The surface our binder covers is a stretch of beta strands bordered by loops, with aromatic and aliphatic side chains lying among charged and polar ones. It belongs to a DUF2283 domain-containing protein from Chloroflexota.

Here is the target sequence, which may be one domain of that protein: MGKMTQVFYDTEGDVLYLSIGEPRPAVSQELGDDVLLRVDPETGDIVGLTVLNLSSRFGSVQLPQSLPVEMDLRKLA

And here is our starting design, an 85-residue minibinder: GSLSREERIRLAVEEVADLKIIYVDLYNARHLANVVFKRLKKYGLNPRDYAEIAVFVMKKNGVPVAEEKFEDLLRELEKLVKKAQ

The predicted pose of the binder on its target:
Amino acid sequence: MGKMTQVFYDTEGDVLYLSIGEPRPAVSQELGDDVLLRVDPETGDIVGLTVLNLSSRFGSVQLPQSLPVEMDLRKLA
Amino acid sequence: GSLSREERIRLAVEEVADLKIIYVDLYNARHLANVVFKRLKKYGLNPRDYAEIAVFVMKKNGVPVAEEKFEDLLRELEKLVKKAQ
Repeated sequence: MGKMTQVFYDTEGDVLYLSIGEPRPAVSQELGDDVLLRVDPETGDIVGLTVLNLSSRFGSVQLPQSLPVEMDLRKLA
Repeated sequence: GSLSREERIRLAVEEVADLKIIYVDLYNARHLANVVFKRLKKYGLNPRDYAEIAVFVMKKNGVPVAEEKFEDLLRELEKLVKKAQ
């Protein structure tokens, strides 16, 4: 059974959090450009993504923003 | 406007006392500095003040604070404050 993806935008901190399943403690792998990969320190599994300064990335331009990650998306059964 | 620096620091510390640490990597200086700055920039503090508040958050949550960690936080906060000017 797959895990529900959760998205949380901390508007006060301007941080987008994407969690694979329930949020849990993780270590950060910095990917650059204000993007952090959340990694389970015991298993090495990717458990989420953190994007700092989310709204600032778009500024006054309305263009797509690239993130340095590749994702496989699967619909939950 | 009329609040002293010391009063602004006290309010800032109170504001981050309830930070949702499950999302924030307290071991990553860039992450912590960004969260602290974005939440507290309204208080108009200097980078060292923000770094000390970040250290307070780490200590409150049982995260060890090495001297080089404070320097890392200060460096990140100096960048954030300068960029916001």

Every structure here is predicted, and every verdict on binding is computed from those structures rather than measured. The binder meets the target mainly through a loop and the helix that follows it, helix 2. Mutations are always in the binder, and each variant is compared with the current lead, which at first is the starting design.

We begin in the loop with Tyr23→Ala. The tyrosine rests against the target's Phe8, Tyr17 and Pro23, and its backbone hydrogen-bonds to target Arg38. Here the mutation keeps predicted binding about steady. Alanine touches target Tyr17 and Arg38, while binder Ile22 shifts onto target Phe8 and binder Val24 takes up a backbone bond to Arg38. That rearrangement may make up for the missing ring. We keep the tyrosine.

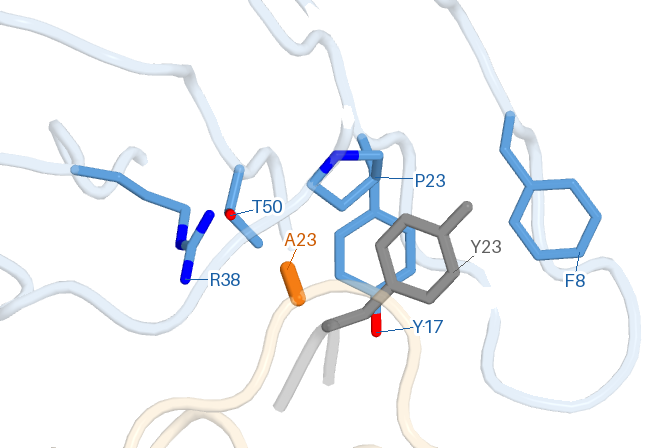
Tyr23→Ala near target Phe8, Tyr17 and Arg38, with the old side chain gray, the new one orange and target residues blue. Each close-up shows one of several predicted models, with close polar atoms joined by dashes; the text follows the consensus of the predictions, so the two can differ.

Now take Lys38→Ser, in helix 2. The lysine touches target Gly13, forms a salt bridge with Asp14 and hydrogen-bonds to Asn53. Edited this way, the binder is expected to bind less strongly. Serine reaches only target Gly13, bonding to its backbone, so the loss of length or charge is probably the cost.

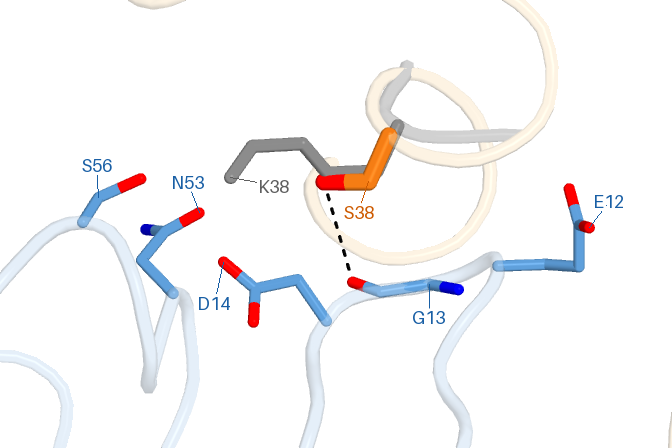
Lys38→Ser beside target Gly13, Asp14 and Asn53.

The next variant pairs Tyr23→Leu with Asn28→His. The tyrosine occupies the target's aromatic patch at Phe8 and Tyr17, while the loop asparagine touches target Ser28 and hydrogen-bonds to Glu30. The model suggests that these mutations leave affinity far lower than before. It cannot place the binder reliably, so we have no contacts to explain the drop.

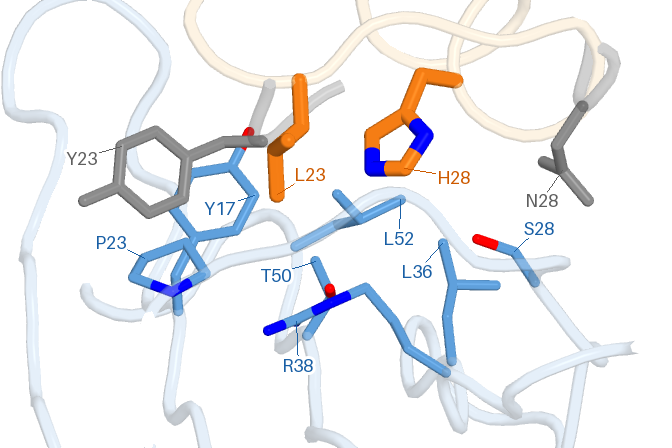
Tyr23→Leu and Asn28→His with target Tyr17, Pro23, Ser28 and Leu36.

Consider Tyr23→Lys with Asn34→Gln, replacing that same ring and a helix 2 asparagine that touches target Leu52 and bonds to Asn53. This binder is a weaker predicted hit than the current lead. Yet lysine keeps the tyrosine's partners, and glutamine bonds to the backbone of target Gly13, Asp14 and Asn53. The contacts alone do not explain the result.

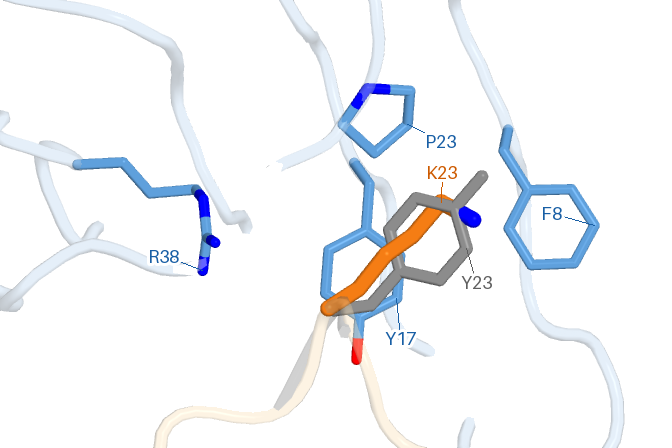
Tyr23→Lys among target Phe8, Tyr17, Pro23 and Arg38.

Then come Ile22→Asn and Lys38→Tyr. The isoleucine lies along the target loop of Pro23, Arg24 and Pro25, and the lysine pairs with target Asp14. With both mutations, the modelled binder holds the target less firmly. Asparagine keeps only a backbone bond to target Arg38, and tyrosine covers the lysine's partners without a salt bridge. Either loss could matter.

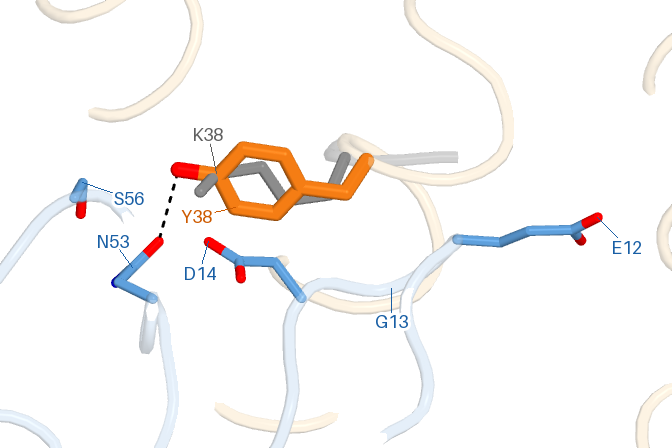
Lys38→Tyr next to target Gly13, Asp14 and Asn53.

Within the loop, we have Asp25→Thr with Asn28→Met. The aspartate hydrogen-bonds to the backbone and side chain of target Ser28, and the asparagine to target Glu30. Here the pair lowers predicted binding sharply. No dependable bound arrangement emerges. These polar residues may help position the loop, though we cannot separate their roles.

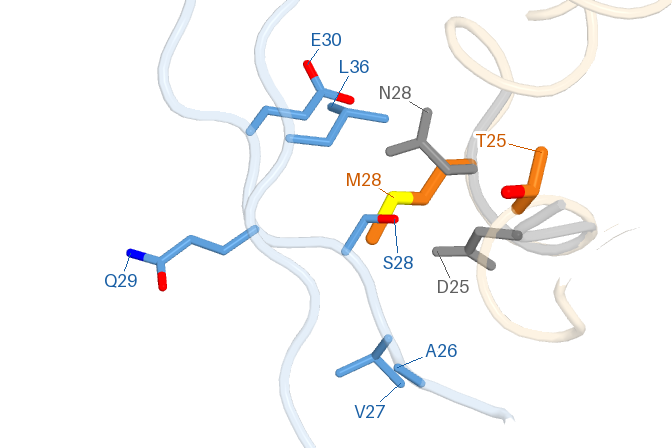
Asp25→Thr and Asn28→Met, laid onto the earlier design's pose, near target Val27, Ser28 and Glu30.

What about Tyr23→Glu with Val24→Asp? The tyrosine covers the aromatic patch, while its neighbour only grazes target Tyr17. With these edits, the binder is predicted to bind less strongly. Its placement is again uncertain, so it is only a guess that adjacent carboxylates are too costly to strip of water here.

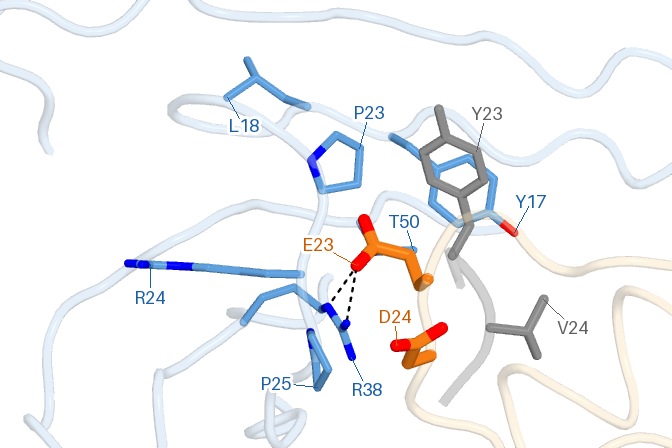
Tyr23→Glu and Val24→Asp near target Tyr17, Pro23 and Arg38.

Ile22→Gly with Tyr23→Phe changes the residues lying on the target's Pro23 to Pro25 loop and its aromatic patch. The model suggests that affinity ends up lower than before. Phenylalanine preserves the tyrosine's contacts, whereas glycine merely brushes target Arg38. That points toward lost isoleucine packing, although this variant does not isolate it.

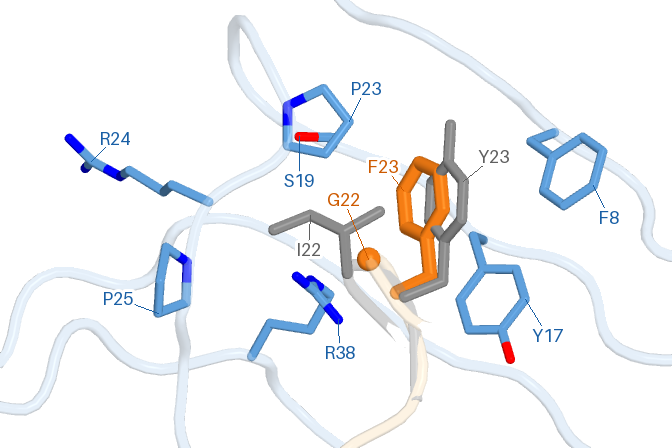
Ile22→Gly and Tyr23→Phe with target Phe8, Tyr17, Pro23, Arg24 and Pro25.

Next are Glu15→Lys and Val24→Ile. The glutamate, in helix 1, sits close to the like charge of target Glu12, and the valine skims target Tyr17. This binder is a stronger predicted hit than the current lead. Lysine forms a salt bridge with Glu12, the new isoleucine still hardly meets the target, and binder Ile22 loses its backbone bond. Relieving repulsion is a plausible reason, but the mutations came together, and both carry forward.

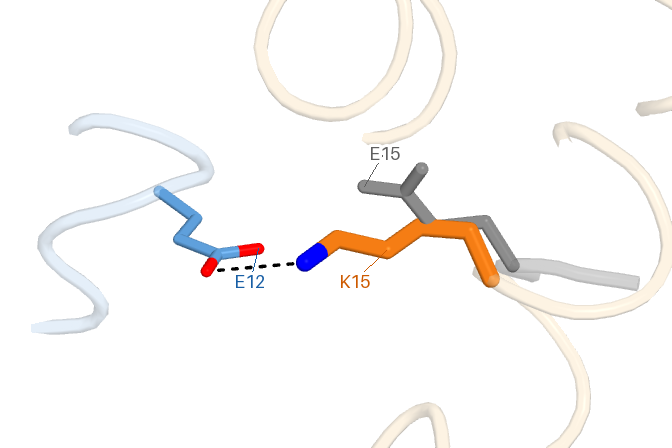
Glu15→Lys opposite target Glu12.

On this new lead we try Lys20→Met and Arg30→Met. The loop lysine leans on target Phe8, and the helix 2 arginine touches target Leu52 and forms a salt bridge with Glu30. So changed, the modelled binder holds the target far less firmly. Binder Met20 scarcely reaches Phe8, and Met30 contacts target Glu30, Leu36 and Leu52 without the charge pairing. Removing positive charge near this acidic surface may be expensive.

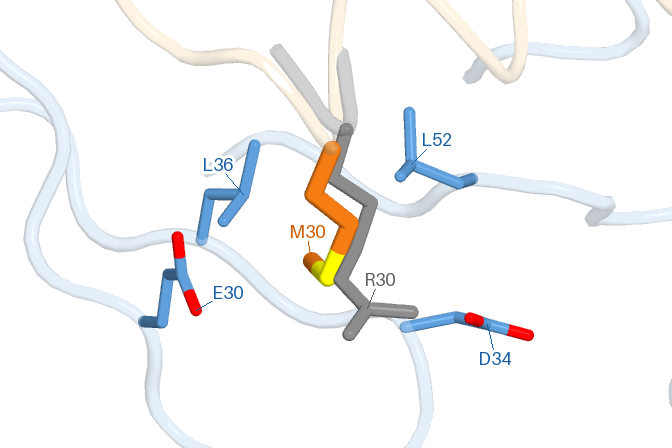
Arg30→Met among target Glu30, Asp34, Leu36 and Leu52.

Ile22→Met comes alone, replacing the side chain that spans target Pro23, Arg24 and Pro25. Here the mutation lowers predicted binding. Methionine retains only Arg24, which suggests that being hydrophobic is not enough, and that isoleucine's branched shape fits these prolines better.

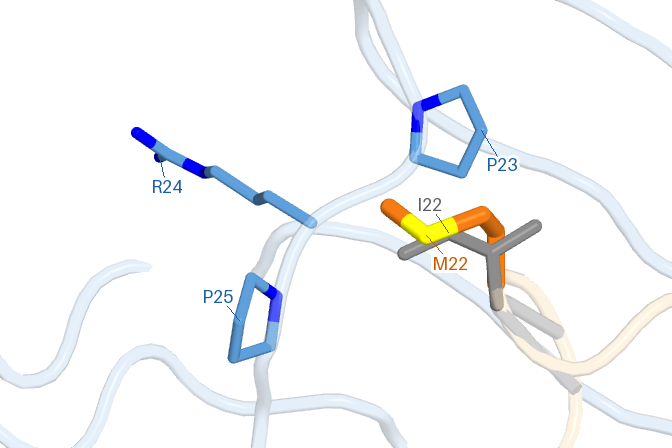
Ile22→Met against target Pro23, Arg24 and Pro25.

Now take Ile21→Leu with Tyr23→Trp. This loop isoleucine has no consistent target contact, and the tyrosine sits on target Phe8, Tyr17 and Pro23. Edited this way, the binder is expected to bind more strongly. Tryptophan keeps those partners and also presses against target Ser19 and Arg38, so its larger ring probably fills the site better. The gain comes even though binder Lys15 and Lys38 lose their salt bridges. Both mutations join the current lead.

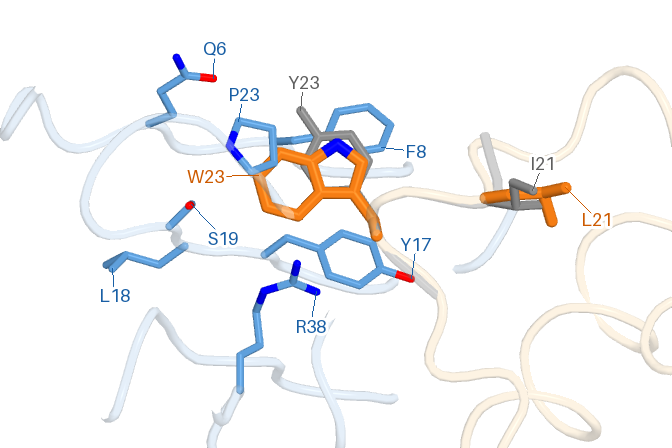
Tyr23→Trp and Ile21→Leu with target Phe8, Tyr17, Ser19, Pro23 and Arg38.

Back in helix 2, Asn34→His replaces a residue that now just hydrogen-bonds to target Asn53. The model suggests that this leaves affinity higher than before. Histidine bonds to the backbone of target Gly13 and lies against Leu52, although binder His31 gives up some packing. A polar ring seems suited to a spot offering both exposed backbone and a hydrophobic side chain. We carry it forward.

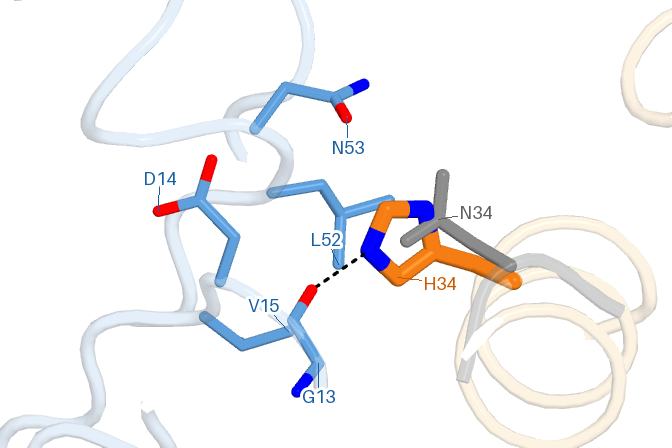
Asn34→His near target Gly13, Leu52 and Asn53.

Trp23→Tyr restores the original residue where tryptophan spans target Phe8, Tyr17, Ser19, Pro23 and Arg38. This binder is a much weaker predicted hit than the current lead. Tyrosine keeps the backbone bond but loses the packing against Ser19 and Arg38. Because binder Leu21 stays in place, this variant isolates the value of the tryptophan, which we retain.

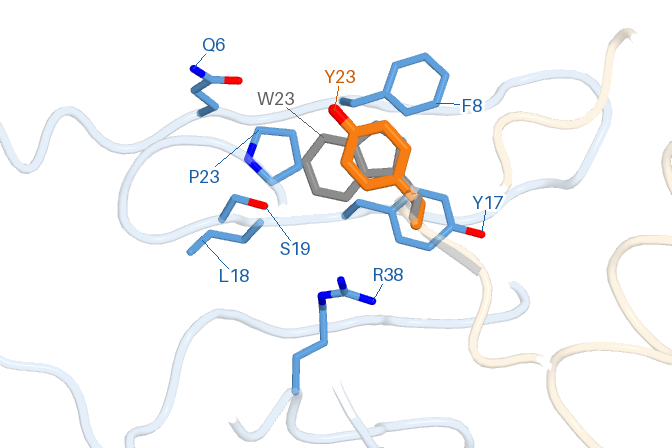
Trp23→Tyr among target Phe8, Tyr17, Ser19, Pro23 and Arg38.

Consider Asn28→Asp with His34→Asn. The asparagine bonds to target Glu30, and the histidine links target Gly13 and Leu52. With these mutations, the modelled binder holds the target far less firmly. Aspartate puts a negative charge beside Glu30, and position 34 trades its Gly13 bond for target Asn53. Repulsion probably adds to the cost of undoing the histidine.

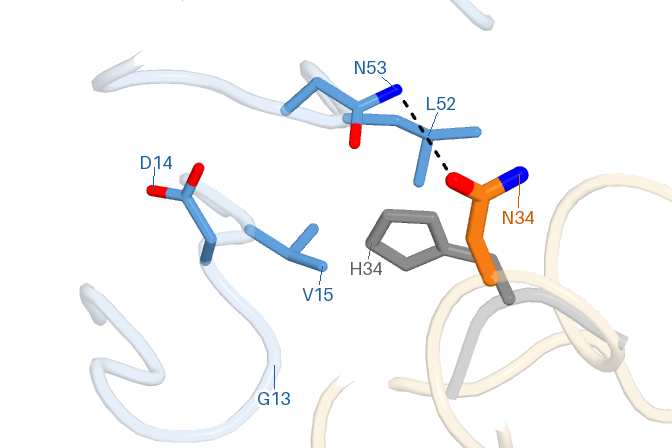
His34→Asn beside target Gly13, Leu52 and Asn53.

Then we have Ile22→Glu with Asp25→Gly. The isoleucine lines the target's Pro23 to Pro25 loop, and the aspartate touches target Val27 and bonds to Ser28. Here the pair lowers predicted binding greatly. Glutamate keeps only the backbone bond to target Arg38, and glycine just grazes Ala26. Binder Lys20, Trp23 and Arg30 also lose packing, which suggests a wider loosening.

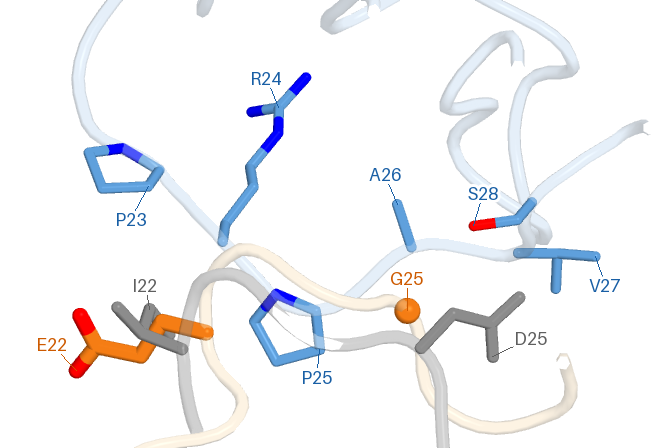
Ile22→Glu and Asp25→Gly along target Pro23 through Ser28.

Ile22→Lys with Asn28→His replaces that same isoleucine and the asparagine facing target Ser28 and Glu30. With these edits, the binder is predicted to bind less strongly. Histidine keeps the asparagine's contacts and adds target Leu36, while lysine touches only target Pro23. Lost packing at position 22 is a likely contributor, though the histidine may share the blame.

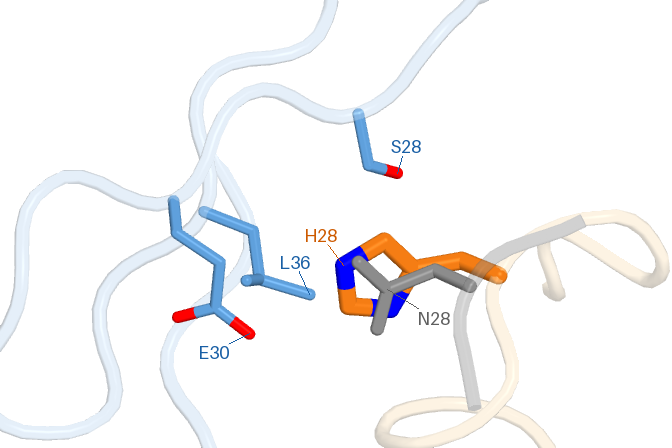
Asn28→His with target Ser28, Glu30 and Leu36.

Now take Lys38→Arg, where the lysine at this stage touches only target Gly13. The model suggests that affinity stays about where it was. Arginine contacts target Glu12 and Gly13 and bonds to the Glu12 backbone. Either long, positive side chain appears to suit this acidic loop, and the lysine stays.

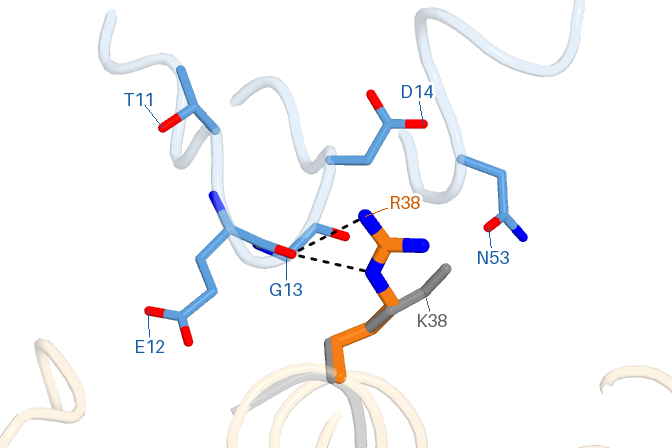
Lys38→Arg near target Glu12, Gly13 and Asp14.

The best design overall therefore carries Glu15→Lys, Ile21→Leu, Tyr23→Trp, Val24→Ile and Asn34→His. Its predicted binding is far better than that of the starting design, and its interface is modelled with confidence.

Here is its sequence: GSLSREERIRLAVEKVADLKLIWIDLYNARHLAHVVFKRLKKYGLNPRDYAEIAVFVMKKNGVPVAEEKFEDLLRELEKLVKKAQ

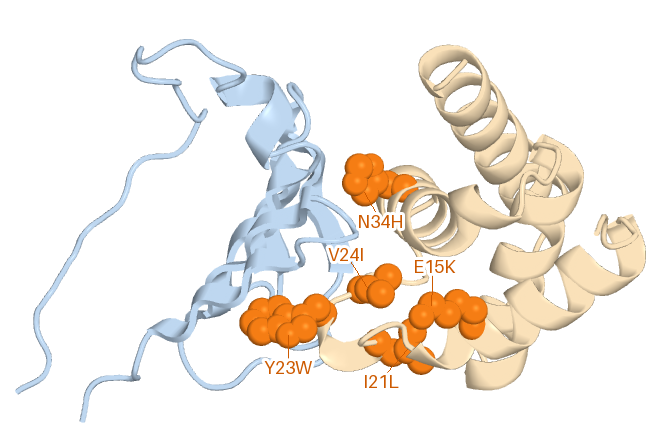
The whole final complex, with the target pale blue, the binder pale orange and side chains that differ from the start as orange spheres.

So what does this target want? In the binder's loop, the predictions favor tryptophan at 23, spreading across target Phe8, Tyr17, Ser19, Pro23 and Arg38, and branched isoleucine at 22 against the target's prolines. They also favor keeping Asp25 and Asn28 as short hydrogen-bonding partners for target Ser28 and Glu30, though that evidence comes from paired mutations.

In helix 2, they favor histidine at 34, between target Gly13 and Leu52, and lysine or arginine at 38. Binder His31 and Arg39 meet target Tyr17 and Glu12 respectively, but were never varied. Binder Lys15, Leu21 and Ile24 arrived in improved variants, yet make no steady contact in the final complex.

The predictions argue against shrinking or reshaping binder position 22, placing acidic side chains opposite target Glu12 or Glu30, and stripping the charge from binder Lys20 and Arg30 together. What they favor overall is a snug hydrophobic fit in the loop, hydrogen bonds beside it, and positive charge facing the target's acidic residues.